# Side-chain swaps in a minibinder against the regulator of CtrA degradation

The target was the regulator of CtrA degradation from Pseudomonadota: MEYLDEDDDENIRDLTLQSFTGSALFQRTFDEGMSLVEETARYLDGPGRDEQRNLPRKTALLYAGESMRVTTRLMQAASWLLVQRAVHEGEMKPEDAASERYRLGSKEICFGGAADEGVETLPKTLQLLLARSDNLYRRIARLDDVLFGEKKAPAGARGALAMLERAFSIQ

The starting design was a 70-residue minibinder: RRRKRERRKVLAILKFLRKQKKRLIKELEALIDDDDDDDEEVLKKLKKFTDKDDDVLEKLARIASKSDDD

Predicted starting complex, target first:
Amino acid sequence: MEYLDEDDDENIRDLTLQSFTGSALFQRTFDEGMSLVEETARYLDGPGRDEQRNLPRKTALLYAGESMRVTTRLMQAASWLLVQRAVHEGEMKPEDAASERYRLGSKEICFGGAADEGVETLPKTLQLLLARSDNLYRRIARLDDVLFGEKKAPAGARGALAMLERAFSIQ
Amino acid sequence: RRRKRERRKVLAILKFLRKQKKRLIKELEALIDDDDDDDEEVLKKLKKFTDKDDDVLEKLARIASKSDDD
């Protein structure tokens, strides 16, 4: 049963966001995102260069495009996660984090499945990074939509938390 | 503080990823001179999708600098 005033939808969203960004779920996602960013940077600066140099032309083109997809996903995901944590820590106003500028971006390229053909010919490390970045990006996209999408208020803060938990439970 | 160092580290890594995207575009350009008709359109599309990288980095730099210097 809720005791909150239903007319304060923005207050309910702000409380829900603060509860989420203080949660173990958010912290694990944040750590996963930062680890993936670091791992991708090391790969592309090291082994990935050598691997790309040895690929046939068509595969090298695919490698470059899919590497850009991974890095775009990770830049967007990391940016989103840092913004939400900054709001939680009082370094950024909640209204700024809700604005269109801070919504998760680059969905056309980041959701793209345009290179399904031939992906299996890419180096295994890149294939794993593609899968991991896709999983992370899609989870954050669902969170962004729940928190900042069309204003159809969930049934109180408890309902919003349940929706967020479902967005992370992909099986 | 620990949070400040973490944000600066992440920003530096994201700047590095932007550099890698620029390198990848340069390598695509070297491959484009071959006979495949679709390569130029793919390159144009990918270049347009990097347009938001600077905005991402600018937003994060603003957050990092505010926490440094109030």
């Amino acid at each position: 049963m809720e005791y909150l005033d239903e007319d304060d939808d923005e207050n309910i969203r702000d409380l829900t966001l603060q509860s989420f960004t203080g949660s173990a779920l958010f912290q694990r996602t944040f750590d996963e995102g930062m680890s993936l960013v670091e791992e991708t940077a090391r790969y592309l600066d090291g082994p990935g260069r050598d691997e790309q140099r040895n690929l046939p032309r068509k595969t090298a083109l695919l490698y470059a495009g899919e590497s850009m997809r991974v890095t775009t996903r990770l830049m967007q995901a990391a940016s989103w996660l840092l913004v939400q944590r900054a709001v939680h820590e009082g370094e950024m106003k909640p209204e700024d984090a809700a604005s269109e500028r801070y919504r998760l971006g680059s969905k056309e390229i980041c959701f793209g499945g345009a290179a399904d053909e031939g992906v299996e010919t890419l180096p295994k490390t890149l294939q794993l990074l593609l899968a991991r970045s896709d999983n992370l990006y899609r989870r954050i996209a669902r969170l962004d939509d729940v928190l900042f999408g069309e204003k159809k208020a969930p049934a109180g803060a408890r309902g919003a938390l349940a929706m967020l938990e479902r967005a992370f439970s992909i099986q | 503080r620990r949070r400040k160092r973490e944000r600066r580290k992440v920003l530096a890594i994201l700047k590095f990823l932007r550099k890698q995207k620029k390198r990848l575009i340069k390598e695509l350009e070297a491959l484009i001179d071959d006979d495949d008709d679709d390569d130029e359109e793919v390159l144009k599309k990918l270049k347009k999708f990097t347009d938001k990288d600077d905005d991402v980095l600018e937003k994060l730099a603003r957050i990092a600098s505010k926490s440094d210097d109030d």

The binder laid two helices across a mostly helical site. Target residues such as V37, A41, L61, M68, M75 and L82 formed a nonpolar strip, bordered by charged ones including E38, R57, E89 and R101. All structures and outcomes here came from computational prediction, and real binding may differ.

Every swap was made in the binder, and each mutant was compared with the baseline, the best design up to that point.

## V42→M/F49→L

Binder V42 had no steady partner, while F49 rested on target I109. Versus the baseline, this mutant was predicted to be the weaker binder, so it was dropped.

M42 found no partner either. L49 kept target I109 and added M68, but binder L17 shifted from target M75 to T40, and binder I63 left target A86. These mixed changes did not identify a responsible swap.

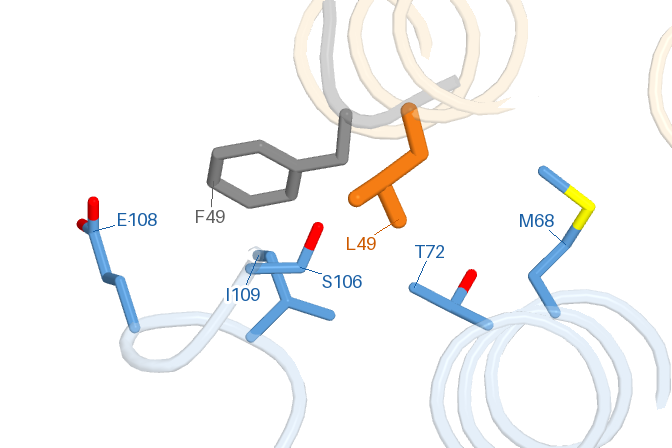
F49→L near target M68, T72 and I109, with the old side chain gray, the new one orange and target residues blue. Only one of the repeated predictions is pictured each time, with dashes for its possible hydrogen bonds; a bond that most other predictions lack is treated as absent in the text.

## L14→I/K21→S/L24→Y

Binder L14 touched target V37, M75 and A78. K21 lay against target M68 and T71 and hydrogen-bonded to T72, while L24 covered target A64, S67 and M68. The predicted effect on binding was strongly unfavorable.

I14 retained only target M75, and S21 only target M68. Y24 reached toward target L44, Q52 and Y63 instead of the leucine's partners. Thinner packing along the nonpolar strip may have outweighed the tyrosine's gains.

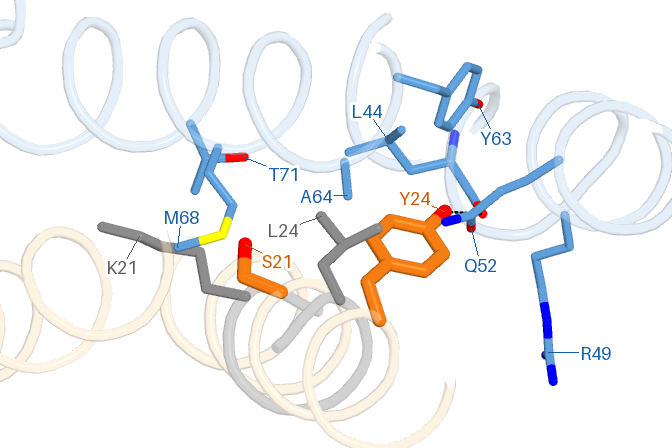
L24→Y and K21→S near target L44, Q52, Y63, M68 and T71.

## L17→F/K21→F/K45→V

Binder L17 sat against target A41 and M75, K21 held its hydrogen bond to target T72, and K45 had no steady partner. The mutant was expected to bind far worse.

F17 spread across target V37, T40, A41, T71, L74 and M75, and V45 met target I109. F21, however, kept only target M68, and binder E6 lost its salt bridge to target R85. The missing polar links were a possible cost, though the result could not be assigned to any single swap.

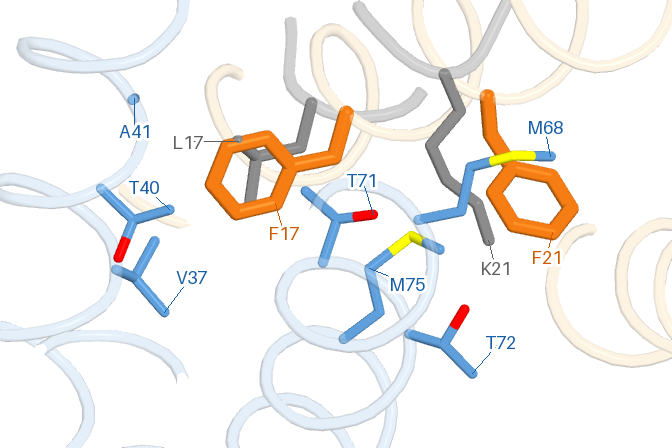
L17→F and K21→F near target V37, T40, M68, T72 and M75.

## R23→D/D39→A/D53→Y

Binder R23 hydrogen-bonded to the backbone of target L44, D39 formed a salt bridge with target R57, and D53 lay against target M75. In this mutant, predicted recognition of the target was far poorer than in the baseline.

The binder could not be placed reliably, so its new contacts were unknown. Removing two polar links while adding a bulky ring could have disturbed the fit.

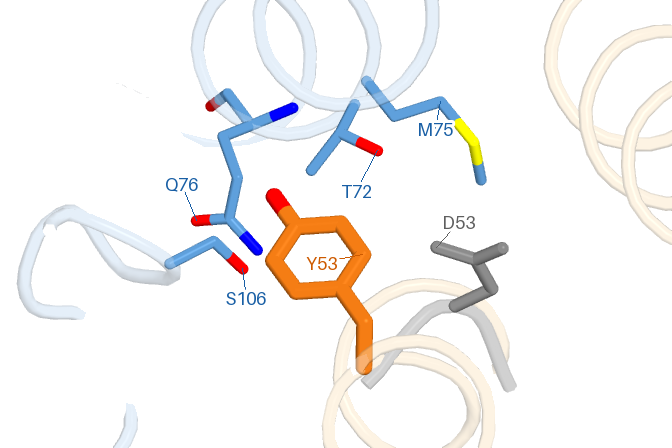
D53→Y, laid onto the baseline's pose, near target T72, M75, Q76 and S106.

## K21→S/L24→F/I63→V

Binder K21 and L24 both leaned on target M68, and I63 touched target V83 and A86. Against the baseline, the mutant was modelled as a much weaker binder.

S21 hydrogen-bonded to target T71 instead of T72. F24 left target M68 and added L44, Q52 and Y63, while V63 only grazed the target. Every replacement of K21 had now accompanied a large setback, suggesting that its long chain and polar tip mattered, although it was never changed alone.

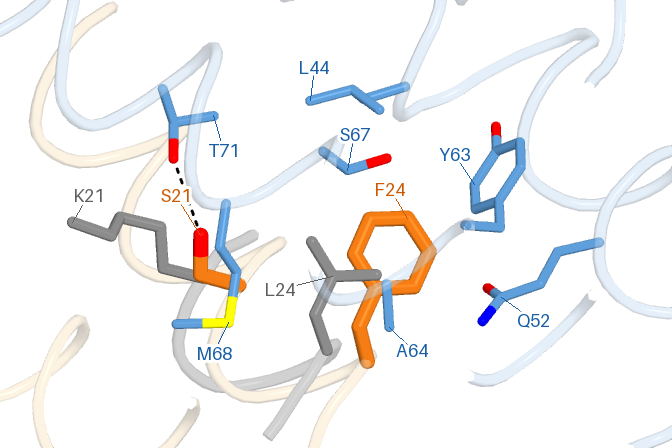
L24→F and K21→S near target L44, Q52, Y63, M68 and T71.

## I13→M/F16→M/D39→E

Binder I13 touched target V37 and E38, F16 touched target A41 and D45, and D39 paired with target R57. The swaps had essentially no predicted effect on binding and were not kept.

M13 held on to target E38, M16 to target A41, and E39 preserved the salt bridge. New contacts from binder L17 to target V37 and T40 may have offset what the methionines gave up.

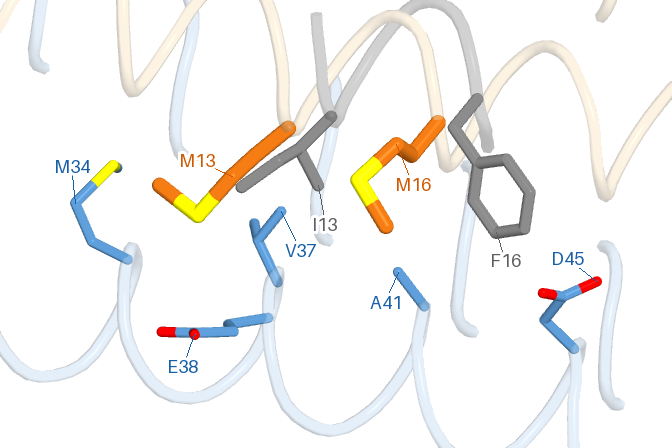
I13→M and F16→M near target V37, E38, A41 and D45.

## I13→V/L14→D/D39→N

Binder I13 and L14 shared target V37, with L14 also reaching target M75 and A78. D39 supplied the charge opposite target R57. This mutant was predicted to bind far worse.

No dependable arrangement of the complex emerged. Aspartate at position 14 was a plausible cause, because burying a charge among nonpolar groups strips away its water without compensation. Neutralizing position 39 may have added to the cost.

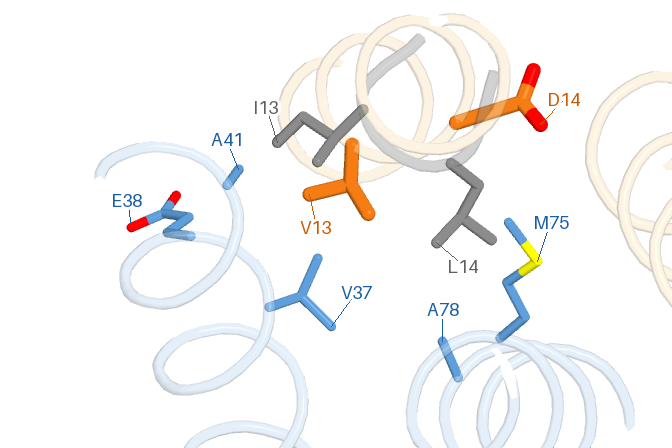
I13→V and L14→D near target V37, E38, M75 and A78.

## L17→F/F49→L/D51→E

Binder L17 touched target A41 and M75, F49 touched target I109, and D51 had no steady partner. Predicted recognition of the target improved, and this mutant became the baseline.

F17 filled the patch formed by target V37, T40, A41, T71, L74 and M75, although binder L14 lost target V37 and A78. L49 touched target M68 and I109, and its backbone hydrogen-bonded to target T72. E51 stayed unengaged.

The ring's broad packing was a likely contributor. Yet L17→F and F49→L had each appeared in a losing mutant, a reminder that a combination's result is no verdict on its individual swaps.

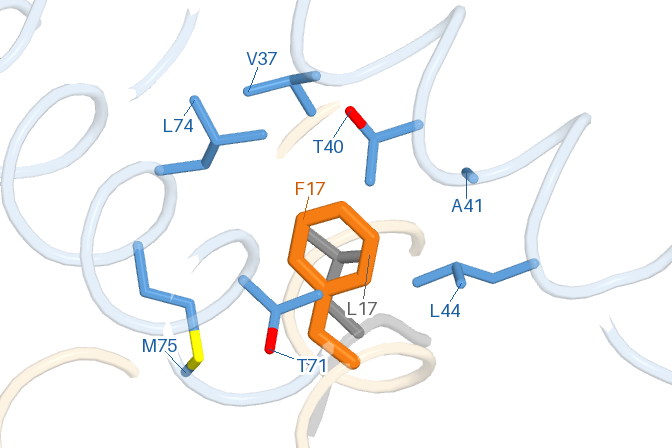
L17→F among target V37, T40, A41, T71, L74 and M75.

## I13→F/F16→V/F17→M

Binder I13 touched target V37 and E38, F16 covered target A41, L44 and D45, and F17 occupied its broad patch. Versus the new baseline, the mutant was computed to be the weaker binder.

F13 moved off target V37 toward A41 and R42. V16 lost target L44, and M17 lost target M75. Flexible methionine may have filled the patch less well than a flat ring, though the other swaps could also have contributed.

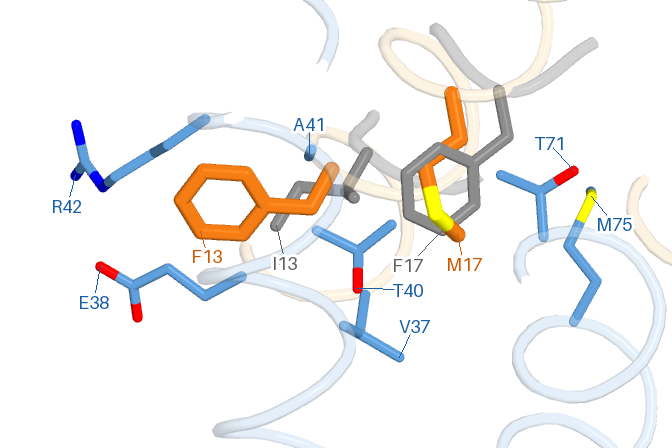
F17→M and I13→F near target V37, E38, A41, R42 and M75.

## F16→Y/I25→V/L57→I

Binder F16 lay over target A41, L44 and D45, I25 touched target M68, and L57 touched target M75. The predicted effect was about neutral, and the baseline stood.

Y16 gave up target A41 and L44 but hydrogen-bonded to the backbone of target D45, apparently an even trade. V25 and I57 kept their methionine partners.

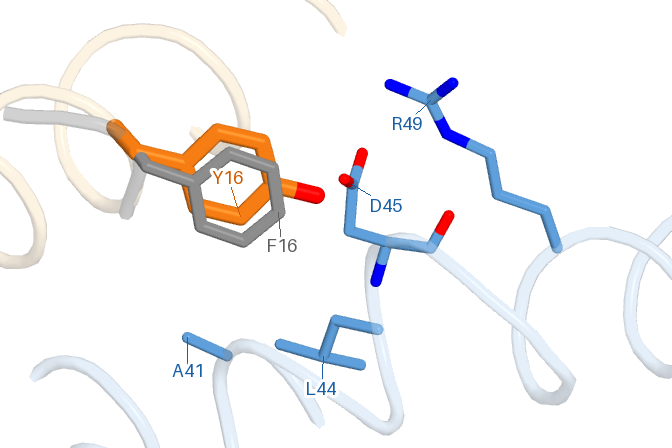
F16→Y near target A41, L44, D45 and R49.

## L28→S/L46→M

Binder L28 touched target L61 and A64, and L46 touched target G65 and M68. The mutant was expected to bind better, and both swaps were carried forward.

S28 only brushed its old partners, but M46 extended to target A64 while keeping G65 and M68. Binder L31 and I32 gained contact with target L61. The smaller serine may have let this end of the binder settle closer, while methionine suited the shallow alanine and glycine surface. Neither swap was tested alone.

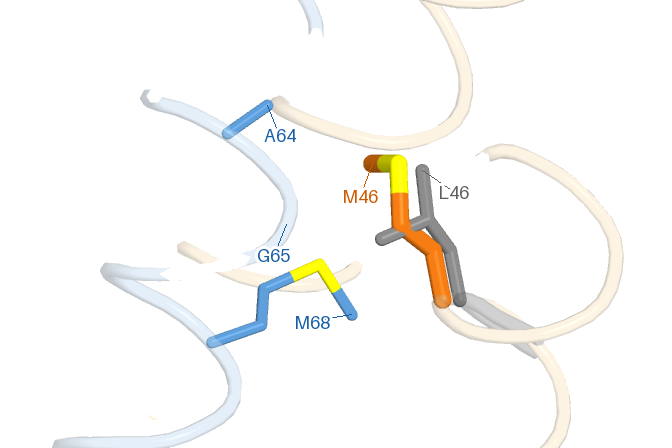
L46→M near target A64, G65 and M68.

## V10→I/D55→E

Binder V10 touched target L82, and D55 formed a salt bridge with target R101. Modelled recognition was about equal to the baseline's, so neither swap was kept.

I10 added target M34, whereas E55 lost the bridge despite having the same charge. A small packing gain may have balanced a small electrostatic loss.

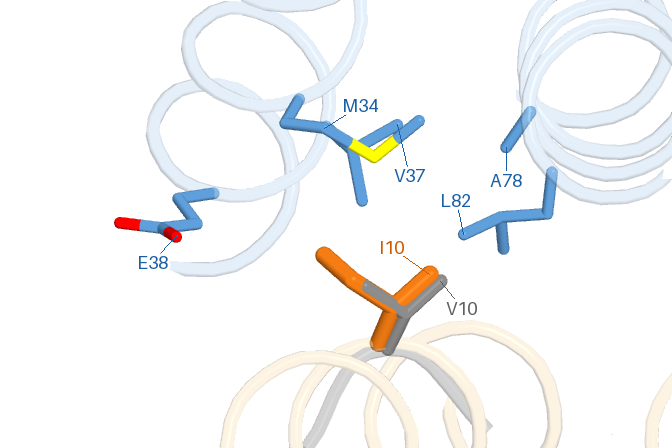
V10→I near target M34, V37 and L82.

## R62→E/K66→I

Binder R62 sat near the like charge of target R101, and K66, in a loop, skimmed target E91. The mutant was predicted to be about as good a binder as the baseline, which stayed.

E62 formed a salt bridge with target R101, and I66 leaned on target E91. Binder E58 lost its own bridge to that arginine, so the charge reversal seemed merely to exchange partners.

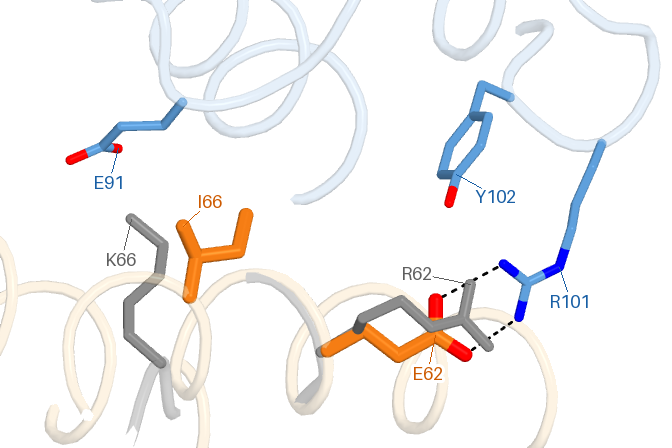
R62→E and K66→I near target E91, R101 and Y102.

## Q20→D/K45→E

Binder Q20 lightly touched target L44. K45 now paired with target E66 but lay near positively charged target R69. The swaps made no clear difference to computed binding and were set aside.

D20 formed a salt bridge with target R49, and E45 switched to target R69. Such pairs compete with water, which may explain the lack of gain.

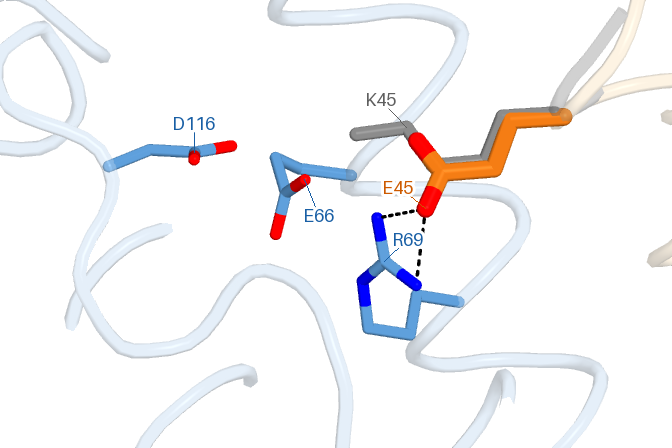
K45→E near target E66, R69 and D116.

## L14→F/E58→S

Binder L14 touched target M75, and E58 paired with target R101. The mutant was predicted to bind about equally well, leaving the baseline unchanged.

F14 added target V37 and A78, but S58 had no steady partner, and binder V10, K21 and L57 each lost some packing. The ring appeared to fit, with its gains offset elsewhere.

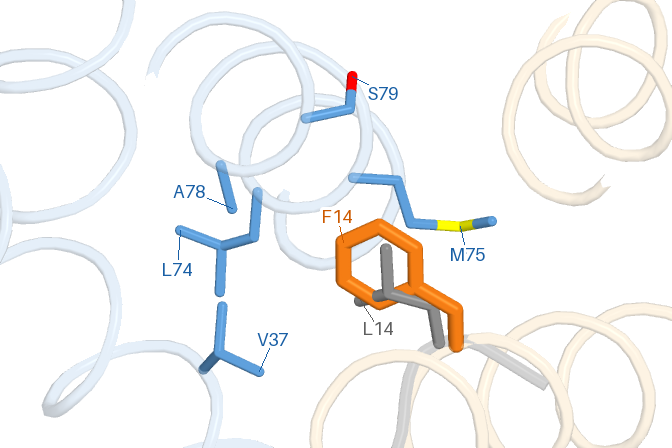
L14→F near target V37, L74, M75 and A78.

## D38→E/D55→E/K66→I

Binder D38 and K66 made glancing contact with target K58 and E91, respectively, and D55 paired with target R101. Predicted recognition roughly matched the baseline's, and the swaps were not adopted.

E38 formed a salt bridge with target K58, and I66 rested on target E91. Binder positions 55 and 58 both lost their bridges to target R101, probably cancelling any benefit.

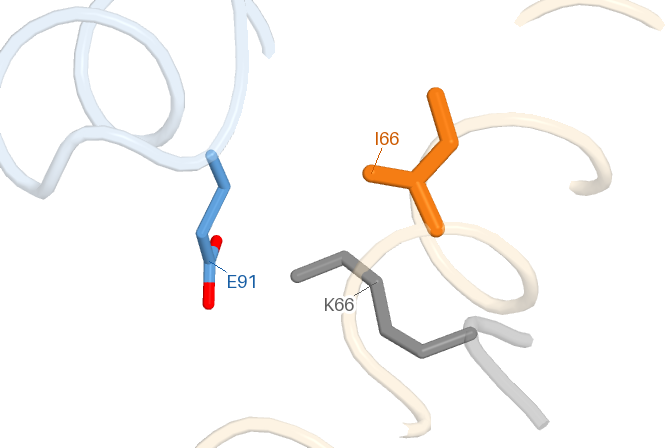
K66→I beside target E91.

## The resulting design

The best design carried L17→F/L28→S/L46→M/F49→L/D51→E. It was predicted to bind far better than the start, with a confidently modelled interface.

Its sequence was: RRRKRERRKVLAILKFFRKQKKRLIKESEALIDDDDDDDEEVLKKMKKLTEKDDDVLEKLARIASKSDDD

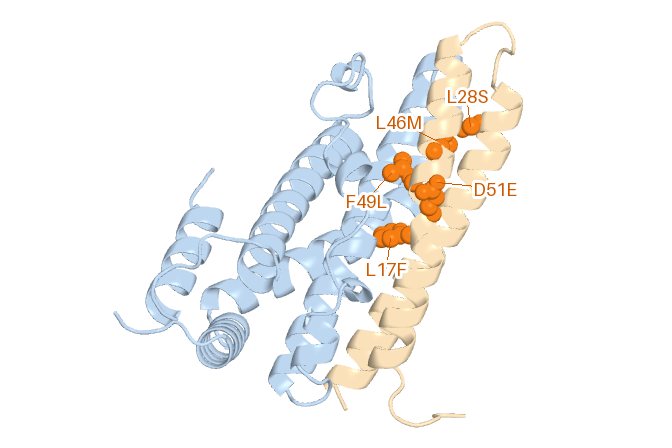
The whole final complex, with the target pale blue, the binder pale orange and side chains that differ from the start as orange spheres.

## What this target wanted from a binder

The predictions favored well-fitted packing along the nonpolar strip. On the binder's first helix, that meant phenylalanine at 17 against target V37, T40, A41, T71 and M75, a nonpolar residue at 14, lysine at 21 reaching target T72, and leucine at 24. On the second, it meant methionine at 46 and leucine at 49 around target M68, with the methionine accompanied by a small serine at binder position 28. These preferences were inferred from combined swaps.

At the rim, the predictions favored keeping an acidic residue at binder position 39, opposite target R57. Extra salt bridges and conservative swaps at binder positions 10, 16, 25 and 57 were tolerated without clear gain. The changes to avoid were those seen in the largest predicted losses, especially a charge at 14, replacement of K21, an aromatic ring at 24, loss of the charge at 39, and the combination containing R23→D and D53→Y.